# Side-chain replacements in a minibinder against a DUF4286 family protein

The site on this DUF4286 family protein from Cytophagales poses a mixed chemical problem. Aromatic and small nonpolar side chains lie among lysines, acidic residues and loops with exposed backbone, so a binder must cover hydrophobic surface while accommodating groups that are costly to strip of water. The starting design, a 70-residue minibinder, meets the site mainly with three β-strands.

Target sequence: MLGFITLIFVPGISQTSHMAAKPNETVWVVAYPVKASKRAQYERFVHEIFWPGAKKLSVAEQKIFKQTRILHPTKADADGYYSYLFIMDPVIKGADYDIASLLTKMYGEPKGKEYFKLFTDAVKPNSYKEYIVTQSKD

Starting binder sequence: MTVDEFLRRLRDPEAKEKIRSKLEGLKPDDLKIVRFIARDEEGRRVRYVVSLFRRDDGTVFFQVYREILD

Here is the predicted structure of the unmutated complex.
Amino acid sequence: MLGFITLIFVPGISQTSHMAAKPNETVWVVAYPVKASKRAQYERFVHEIFWPGAKKLSVAEQKIFKQTRILHPTKADADGYYSYLFIMDPVIKGADYDIASLLTKMYGEPKGKEYFKLFTDAVKPNSYKEYIVTQSKD
Amino acid sequence: MTVDEFLRRLRDPEAKEKIRSKLEGLKPDDLKIVRFIARDEEGRRVRYVVSLFRRDDGTVFFQVYREILD
């Protein structure tokens, strides 16, 4: 009867636990090109400083992080940078997505700026890419 | 997008001047977050959040968040 118990073993990607945009809801994709030599620094910033810092925010603001996926590049771009993605899905109306602002709320202005420098030092200047899109019915 | 490209596209003179003023005062390791509401080319009210950070090498990190309010 239930030949797919192993399928129910949803051990794969946390696909069903993420909120996903409904049709016509806004999704924001941002790509940060990261210097090859700074990948470890960037990943430490994201996974050890920025994401854990969310627990210092209000419950409502923590939703920003719960609805944002972090994707790592599998190879370099043509220019040698590694593009890391944030996917905000869906975008929360009225939310403050500014990384510097969020870090200041998490850690205070001196420490938040120190952490923001780790982020900006790793990223190629003036060249992030973004896509503001809407979820289709399919 | 660069800050110069953004300023060229931004049609609101008061918003432009606000950003330019912050850029002129931006010293190394300085972070400025500029927030304003302005109308876009279609007349919609848009909430802008602009981050400006001057790196030690003199370059500016620039990022804009936009939310259509109408």

All structures and effects on binding described here come from computation, not from experiment. Each mutant is made from, and compared with, the working design, meaning the best design so far.

## Glu67Gln

Glu67Gln, in the binder's third strand, is predicted to be damaging. Like glutamate, glutamine rests against target Lys93 and hydrogen-bonds to the backbone of Gly94, so the contacts do not explain the difference. Loss of the negative charge near the lysine is a plausible cause.

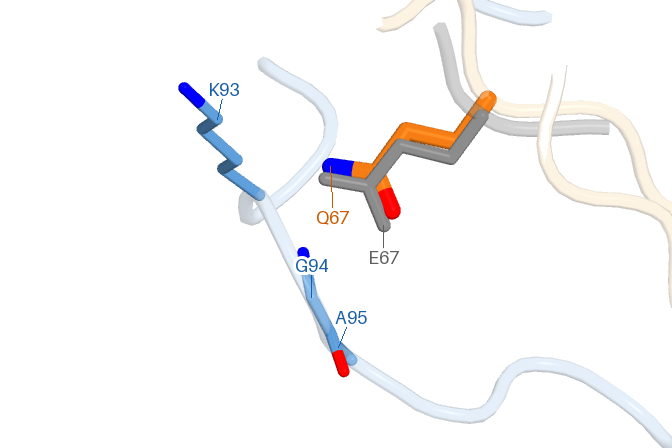
Glu67Gln, with the old side chain in gray, the new one in orange and target Lys93, Gly94 and Ala95 in blue. Throughout, dashed lines are the polar contacts of just the one model drawn; the description keeps to bonds found in a majority of the models.

## Arg47His

In the second strand, Arg47His is predicted to be tolerated. Arginine hydrogen-bonds to the backbone of target Gly94 and Ala95, whereas histidine makes no lasting contact. Binder Arg35 also loses its hydrogen bond to target Ser101. These bonds apparently contribute little net benefit, but the mutant offers no gain and is not kept.

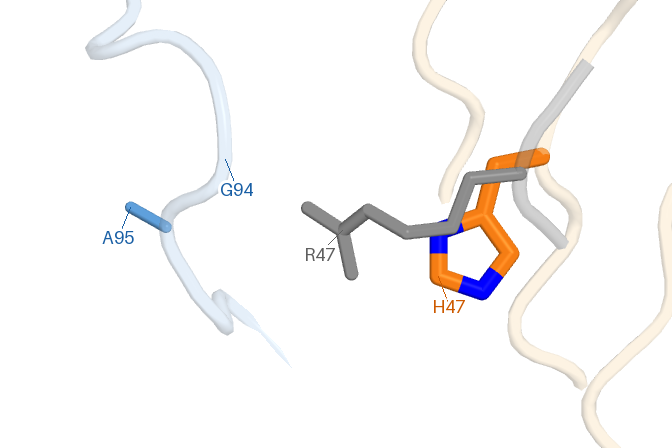
Arg47His with target Gly94 and Ala95.

## Arg55Trp

Predicted affinity falls with Arg55Trp, also in the second strand. Arginine lies against target Pro125 and hydrogen-bonds to the backbone of Thr120 and Val123. The mutant cannot be placed reliably on the target, so its contacts are unknown. The rigid indole may be too bulky beside this loop.

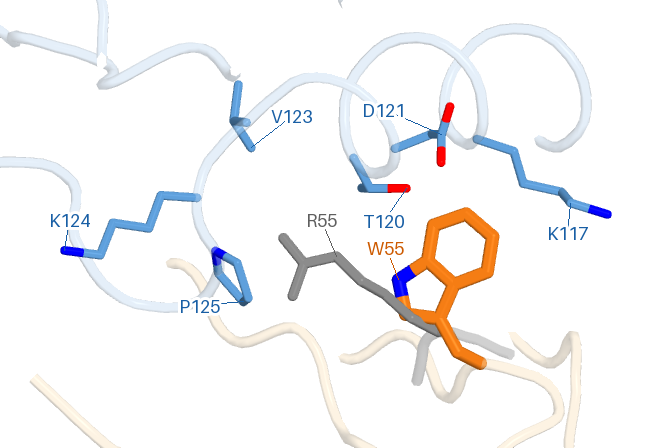
Arg55Trp with target residues including Thr120, Val123 and Pro125.

## Val49Ile

Val49Ile is predicted to be advantageous, and this mutant becomes the working design. Valine, in the second strand, touches target Asp98, while isoleucine reaches Asp96 as well. The added carbon probably improves packing against this loop while preserving the β-branched shape that suits a strand.

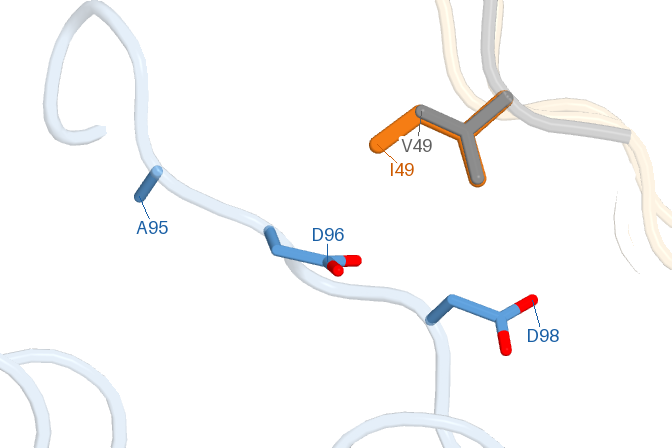
Val49Ile with target Ala95, Asp96 and Asp98.

## Glu67Tyr

With Glu67Tyr, predicted affinity falls sharply. Glutamate contacts target Lys93 and the Gly94 backbone, but the tyrosine mutant yields no dependable model of the complex. Tyrosine removes the charge, as glutamine does, and its large ring may also fit this loop poorly.

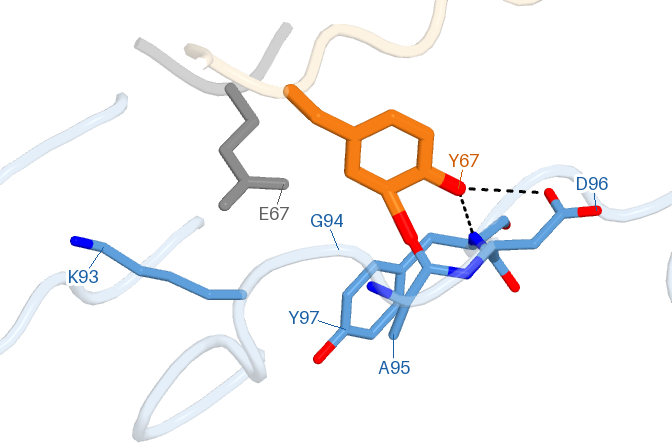
Glu67Tyr with target residues Lys93 through Tyr97.

## Phe61Leu

The third-strand replacement Phe61Leu is predicted to be severely damaging. Phenylalanine sits against Phe116, Phe119 and Thr120 on a target helix; with leucine, the binder's placement is uncertain. Since leucine is also hydrophobic, the size and flat face of the ring probably matter in this aromatic patch.

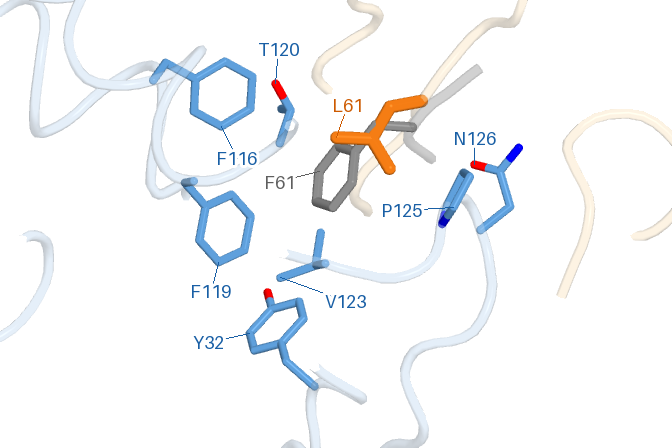
Phe61Leu with target residues including Phe116, Phe119 and Thr120.

## Val3Ile

Val3Ile, in the binder's first helix, leaves predicted affinity essentially unchanged. Valine only grazes target Asn126, whereas isoleucine leans on it and hydrogen-bonds to it through its own backbone. The closer contact brings no evident benefit, and Val3 stays.

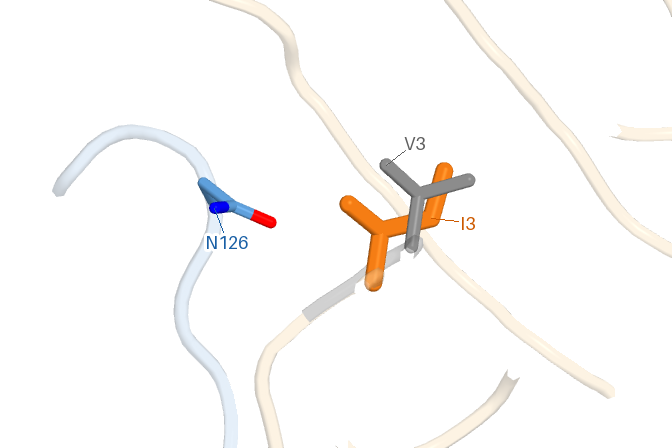
Val3Ile with target Asn126.

## Leu31Lys

Leu31Lys, in the first strand, is predicted to be damaging. Leucine covers target Ala100 and Phe116. Lysine retains the Ala100 contact and forms a salt bridge with target Asp98, but leaves Phe116. Elsewhere, binder Tyr65 gains contacts with target Tyr97 and Asp98, while binder Arg35 loses its bonds to target Asp96 and Ser101, and binder Arg47 its bond to target Gly94. The new interactions apparently do not repay the lost nonpolar packing and polar bonds.

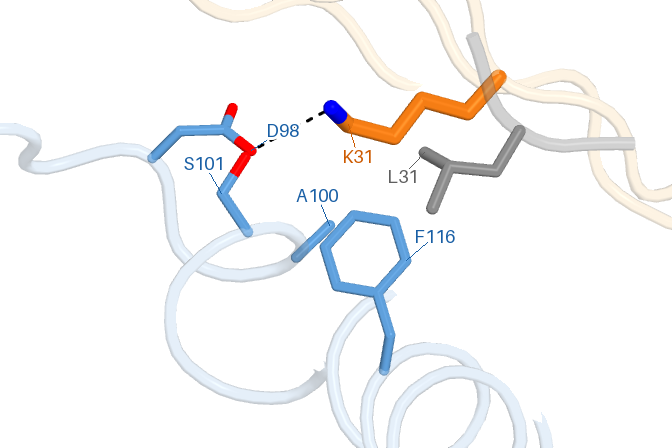
Leu31Lys with target Asp98, Ala100, Ser101 and Phe116.

## Glu67Arg

A large fall in predicted affinity follows Glu67Arg. No trustworthy structure shows what replaces the glutamate's contacts with target Lys93 and Gly94. Repulsion between arginine and that lysine is plausible, and together with the glutamine and tyrosine mutants, this suggests a preference for an acid of modest size.

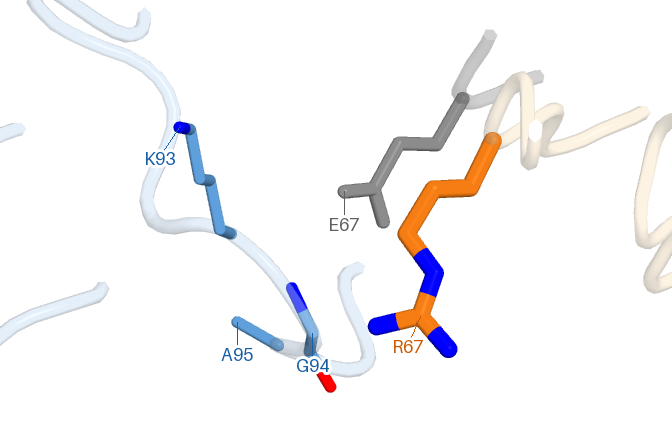
Glu67Arg with target Lys93, Gly94 and Ala95.

## Thr59Tyr

Thr59Tyr, in the third strand, is predicted to be neutral and is not carried forward. Tyrosine preserves threonine's contact with target Pro125 and adds packing and a hydrogen bond with Asn126. Meanwhile, binder Arg55 loses its bonds to the target backbone, and binder Met1 shifts its backbone pairing from target Tyr128 to Asn126. The gains and losses may cancel.

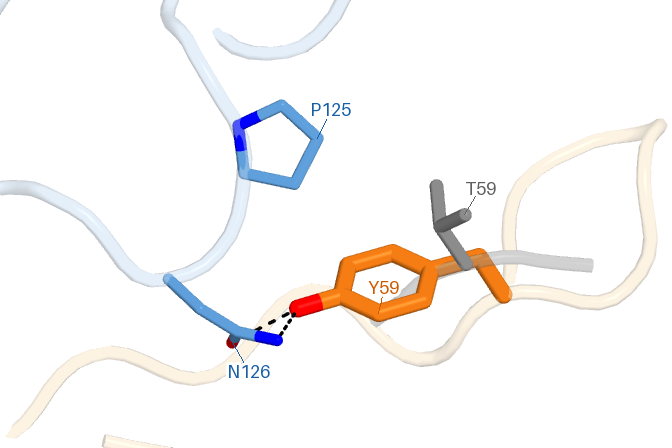
Thr59Tyr with target Pro125 and Asn126.

## Asp30Glu

Predicted affinity holds steady with Asp30Glu. The first-strand aspartate only brushes target Lys113, and the longer glutamate finds no stable partner. With the charge preserved and little contact at stake, the lack of effect is unsurprising. Asp30 remains.

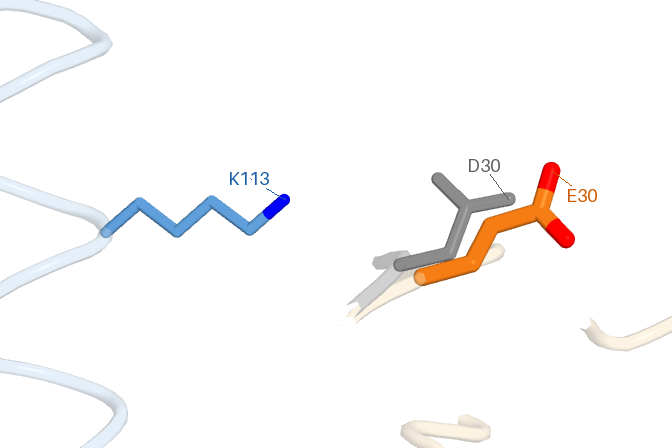
Asp30Glu with target Lys113.

## Arg55Leu

Arg55Leu is predicted to be strongly advantageous and joins Val49Ile in the working design. Leucine keeps the contact with target Pro125 but gives up arginine's hydrogen bonds to Thr120 and Val123. The backbone of binder Val60 now bonds to target Asn126, as does that of binder Met1, which leaves target Tyr128. Binder Phe53 gains contact with target Lys113, while binder Thr59 and Phe61 lose target Pro125 and Phe116, respectively.

A compact nonpolar side chain may let the binder settle against the Asn126 loop in a way that neither long arginine nor bulky tryptophan allows.

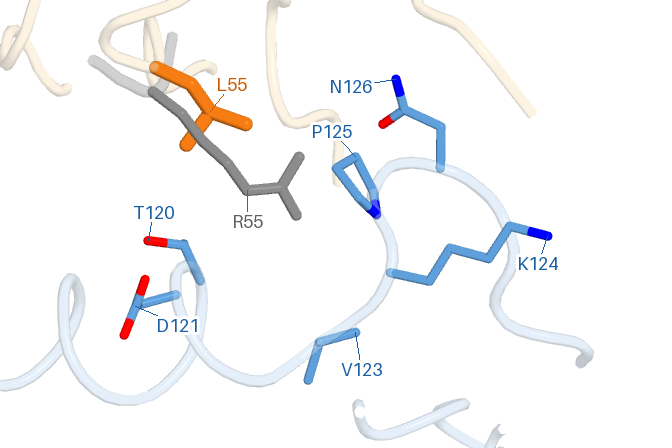
Arg55Leu with target residues including Thr120, Val123, Pro125 and Asn126.

## Gln63Leu

Predicted affinity rises with Gln63Leu, which is carried forward. The third-strand glutamine hydrogen-bonds to target Tyr32 and lies against Tyr32 and Tyr128. Leucine keeps Tyr128 and exchanges Tyr32 for target Phe116, while binder Phe53 loses its contact with target Lys113. Among these aromatic rings, burying a hydrocarbon is probably worth more than the amide's hydrogen bond.

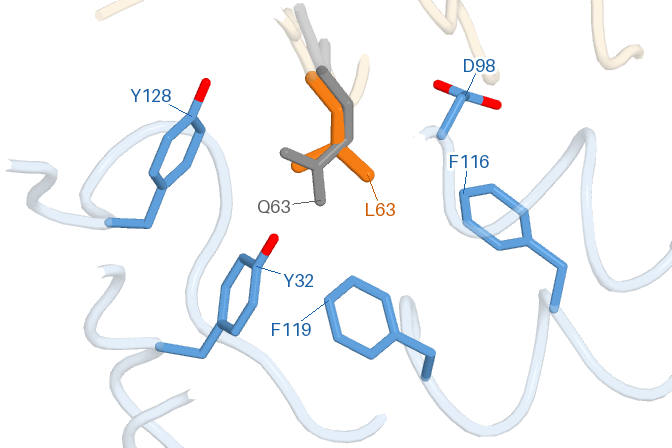
Gln63Leu with target residues including Tyr32, Phe116 and Tyr128.

## Ser51Asn

Ser51Asn, in the second strand, is predicted to be tolerated without gain, so serine stays. Both side chains hydrogen-bond to target Asp98, and asparagine also presses against Asp98 and Phe116. Binder Thr2 gains contact with target Asn126, but binder Leu31 and Ile33 part from target Lys113 and Ala100, respectively. Packing seems to be redistributed rather than improved.

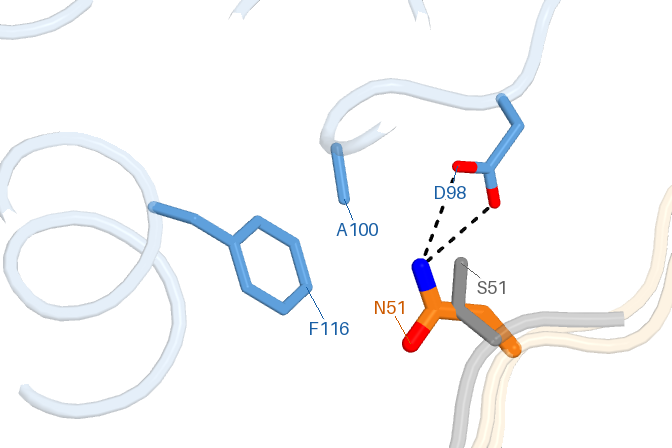
Ser51Asn with target Asp98, Ala100 and Phe116.

## Arg66Lys

Arg66Lys makes little difference to predicted affinity and is not adopted. From the third strand, either residue forms a salt bridge with target Glu130 and lies against Ile132. A positive charge on a long, flexible side chain appears sufficient.

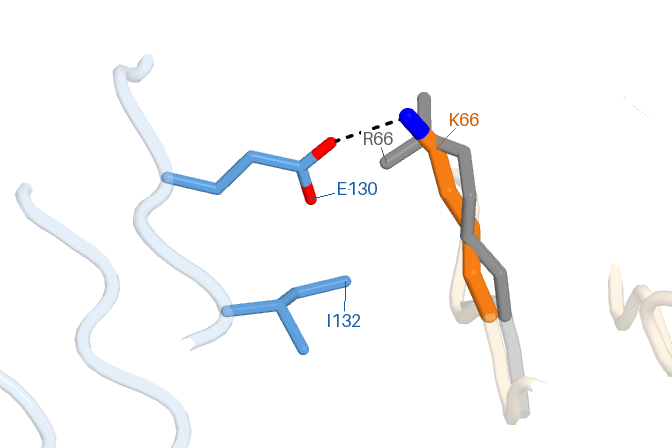
Arg66Lys with target Glu130 and Ile132.

## Leu31Thr

Leu31Thr is predicted to be damaging. In the working design, leucine touches target Ala100, Lys113 and Phe116, but the shorter threonine misses Ala100. Binder Asp29 loses its hydrogen bond and salt bridge to Lys113, which pairs with binder Asp30 instead, and binder Leu55 picks up contact with target Pro125. As with lysine at position 31, poorer nonpolar coverage of the Ala100 and Phe116 patch is a likely cause.

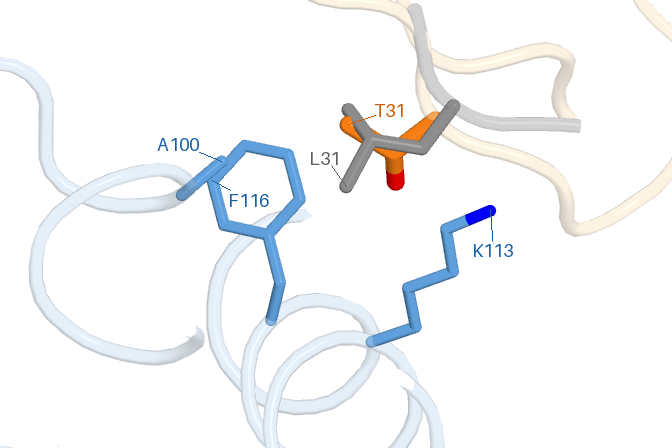
Leu31Thr with target Ala100, Lys113 and Phe116.

## Val49Ile, Arg55Leu and Gln63Leu together

The best design carries Val49Ile, Arg55Leu and Gln63Leu. Its predicted affinity is far above that of the starting design, and its interface is modelled with confidence.

Final binder sequence: MTVDEFLRRLRDPEAKEKIRSKLEGLKPDDLKIVRFIARDEEGRRVRYIVSLFRLDDGTVFFLVYREILD

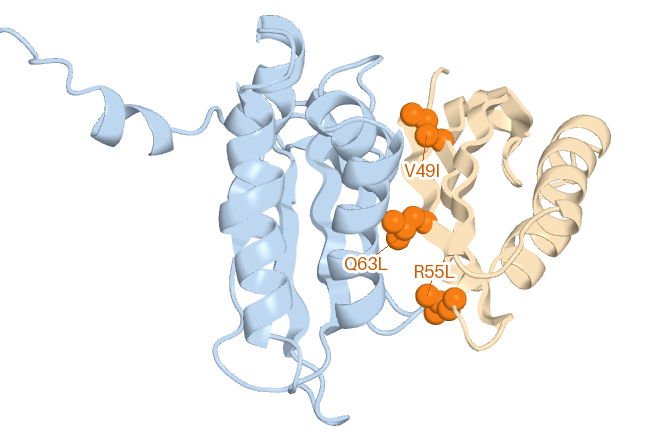
The final complex, with the target in pale blue, the binder in pale orange and the side chains from Val49Ile, Arg55Leu and Gln63Leu as orange spheres.

## What the target wants from a binder

The predictions favor a largely nonpolar sheet face. Binder position 61 calls for an aromatic ring against target Phe119 and Thr120. Leucine suits position 31, spanning target Ala100 and Phe116, and position 63, against target Phe116 and Tyr128. Isoleucine at 49 extends the packing to target Asp96. At 55, leucine is preferred to arginine or tryptophan, perhaps indirectly, since it has no steady target contact in the final model, where the binder backbone bonds to target Asn126 and Tyr128.

Among polar positions, the predictions favor glutamate at 67, beside target Lys93. They accept arginine or lysine at 66, opposite target Glu130, and serine or asparagine at 51, bonded to target Asp98. They argue against polar or charged residues at 31, shrinking Phe61 to leucine, a bulky ring at 55, and removing or reversing the charge at 67. Added contacts at 3 and 59 do not in themselves raise predicted affinity.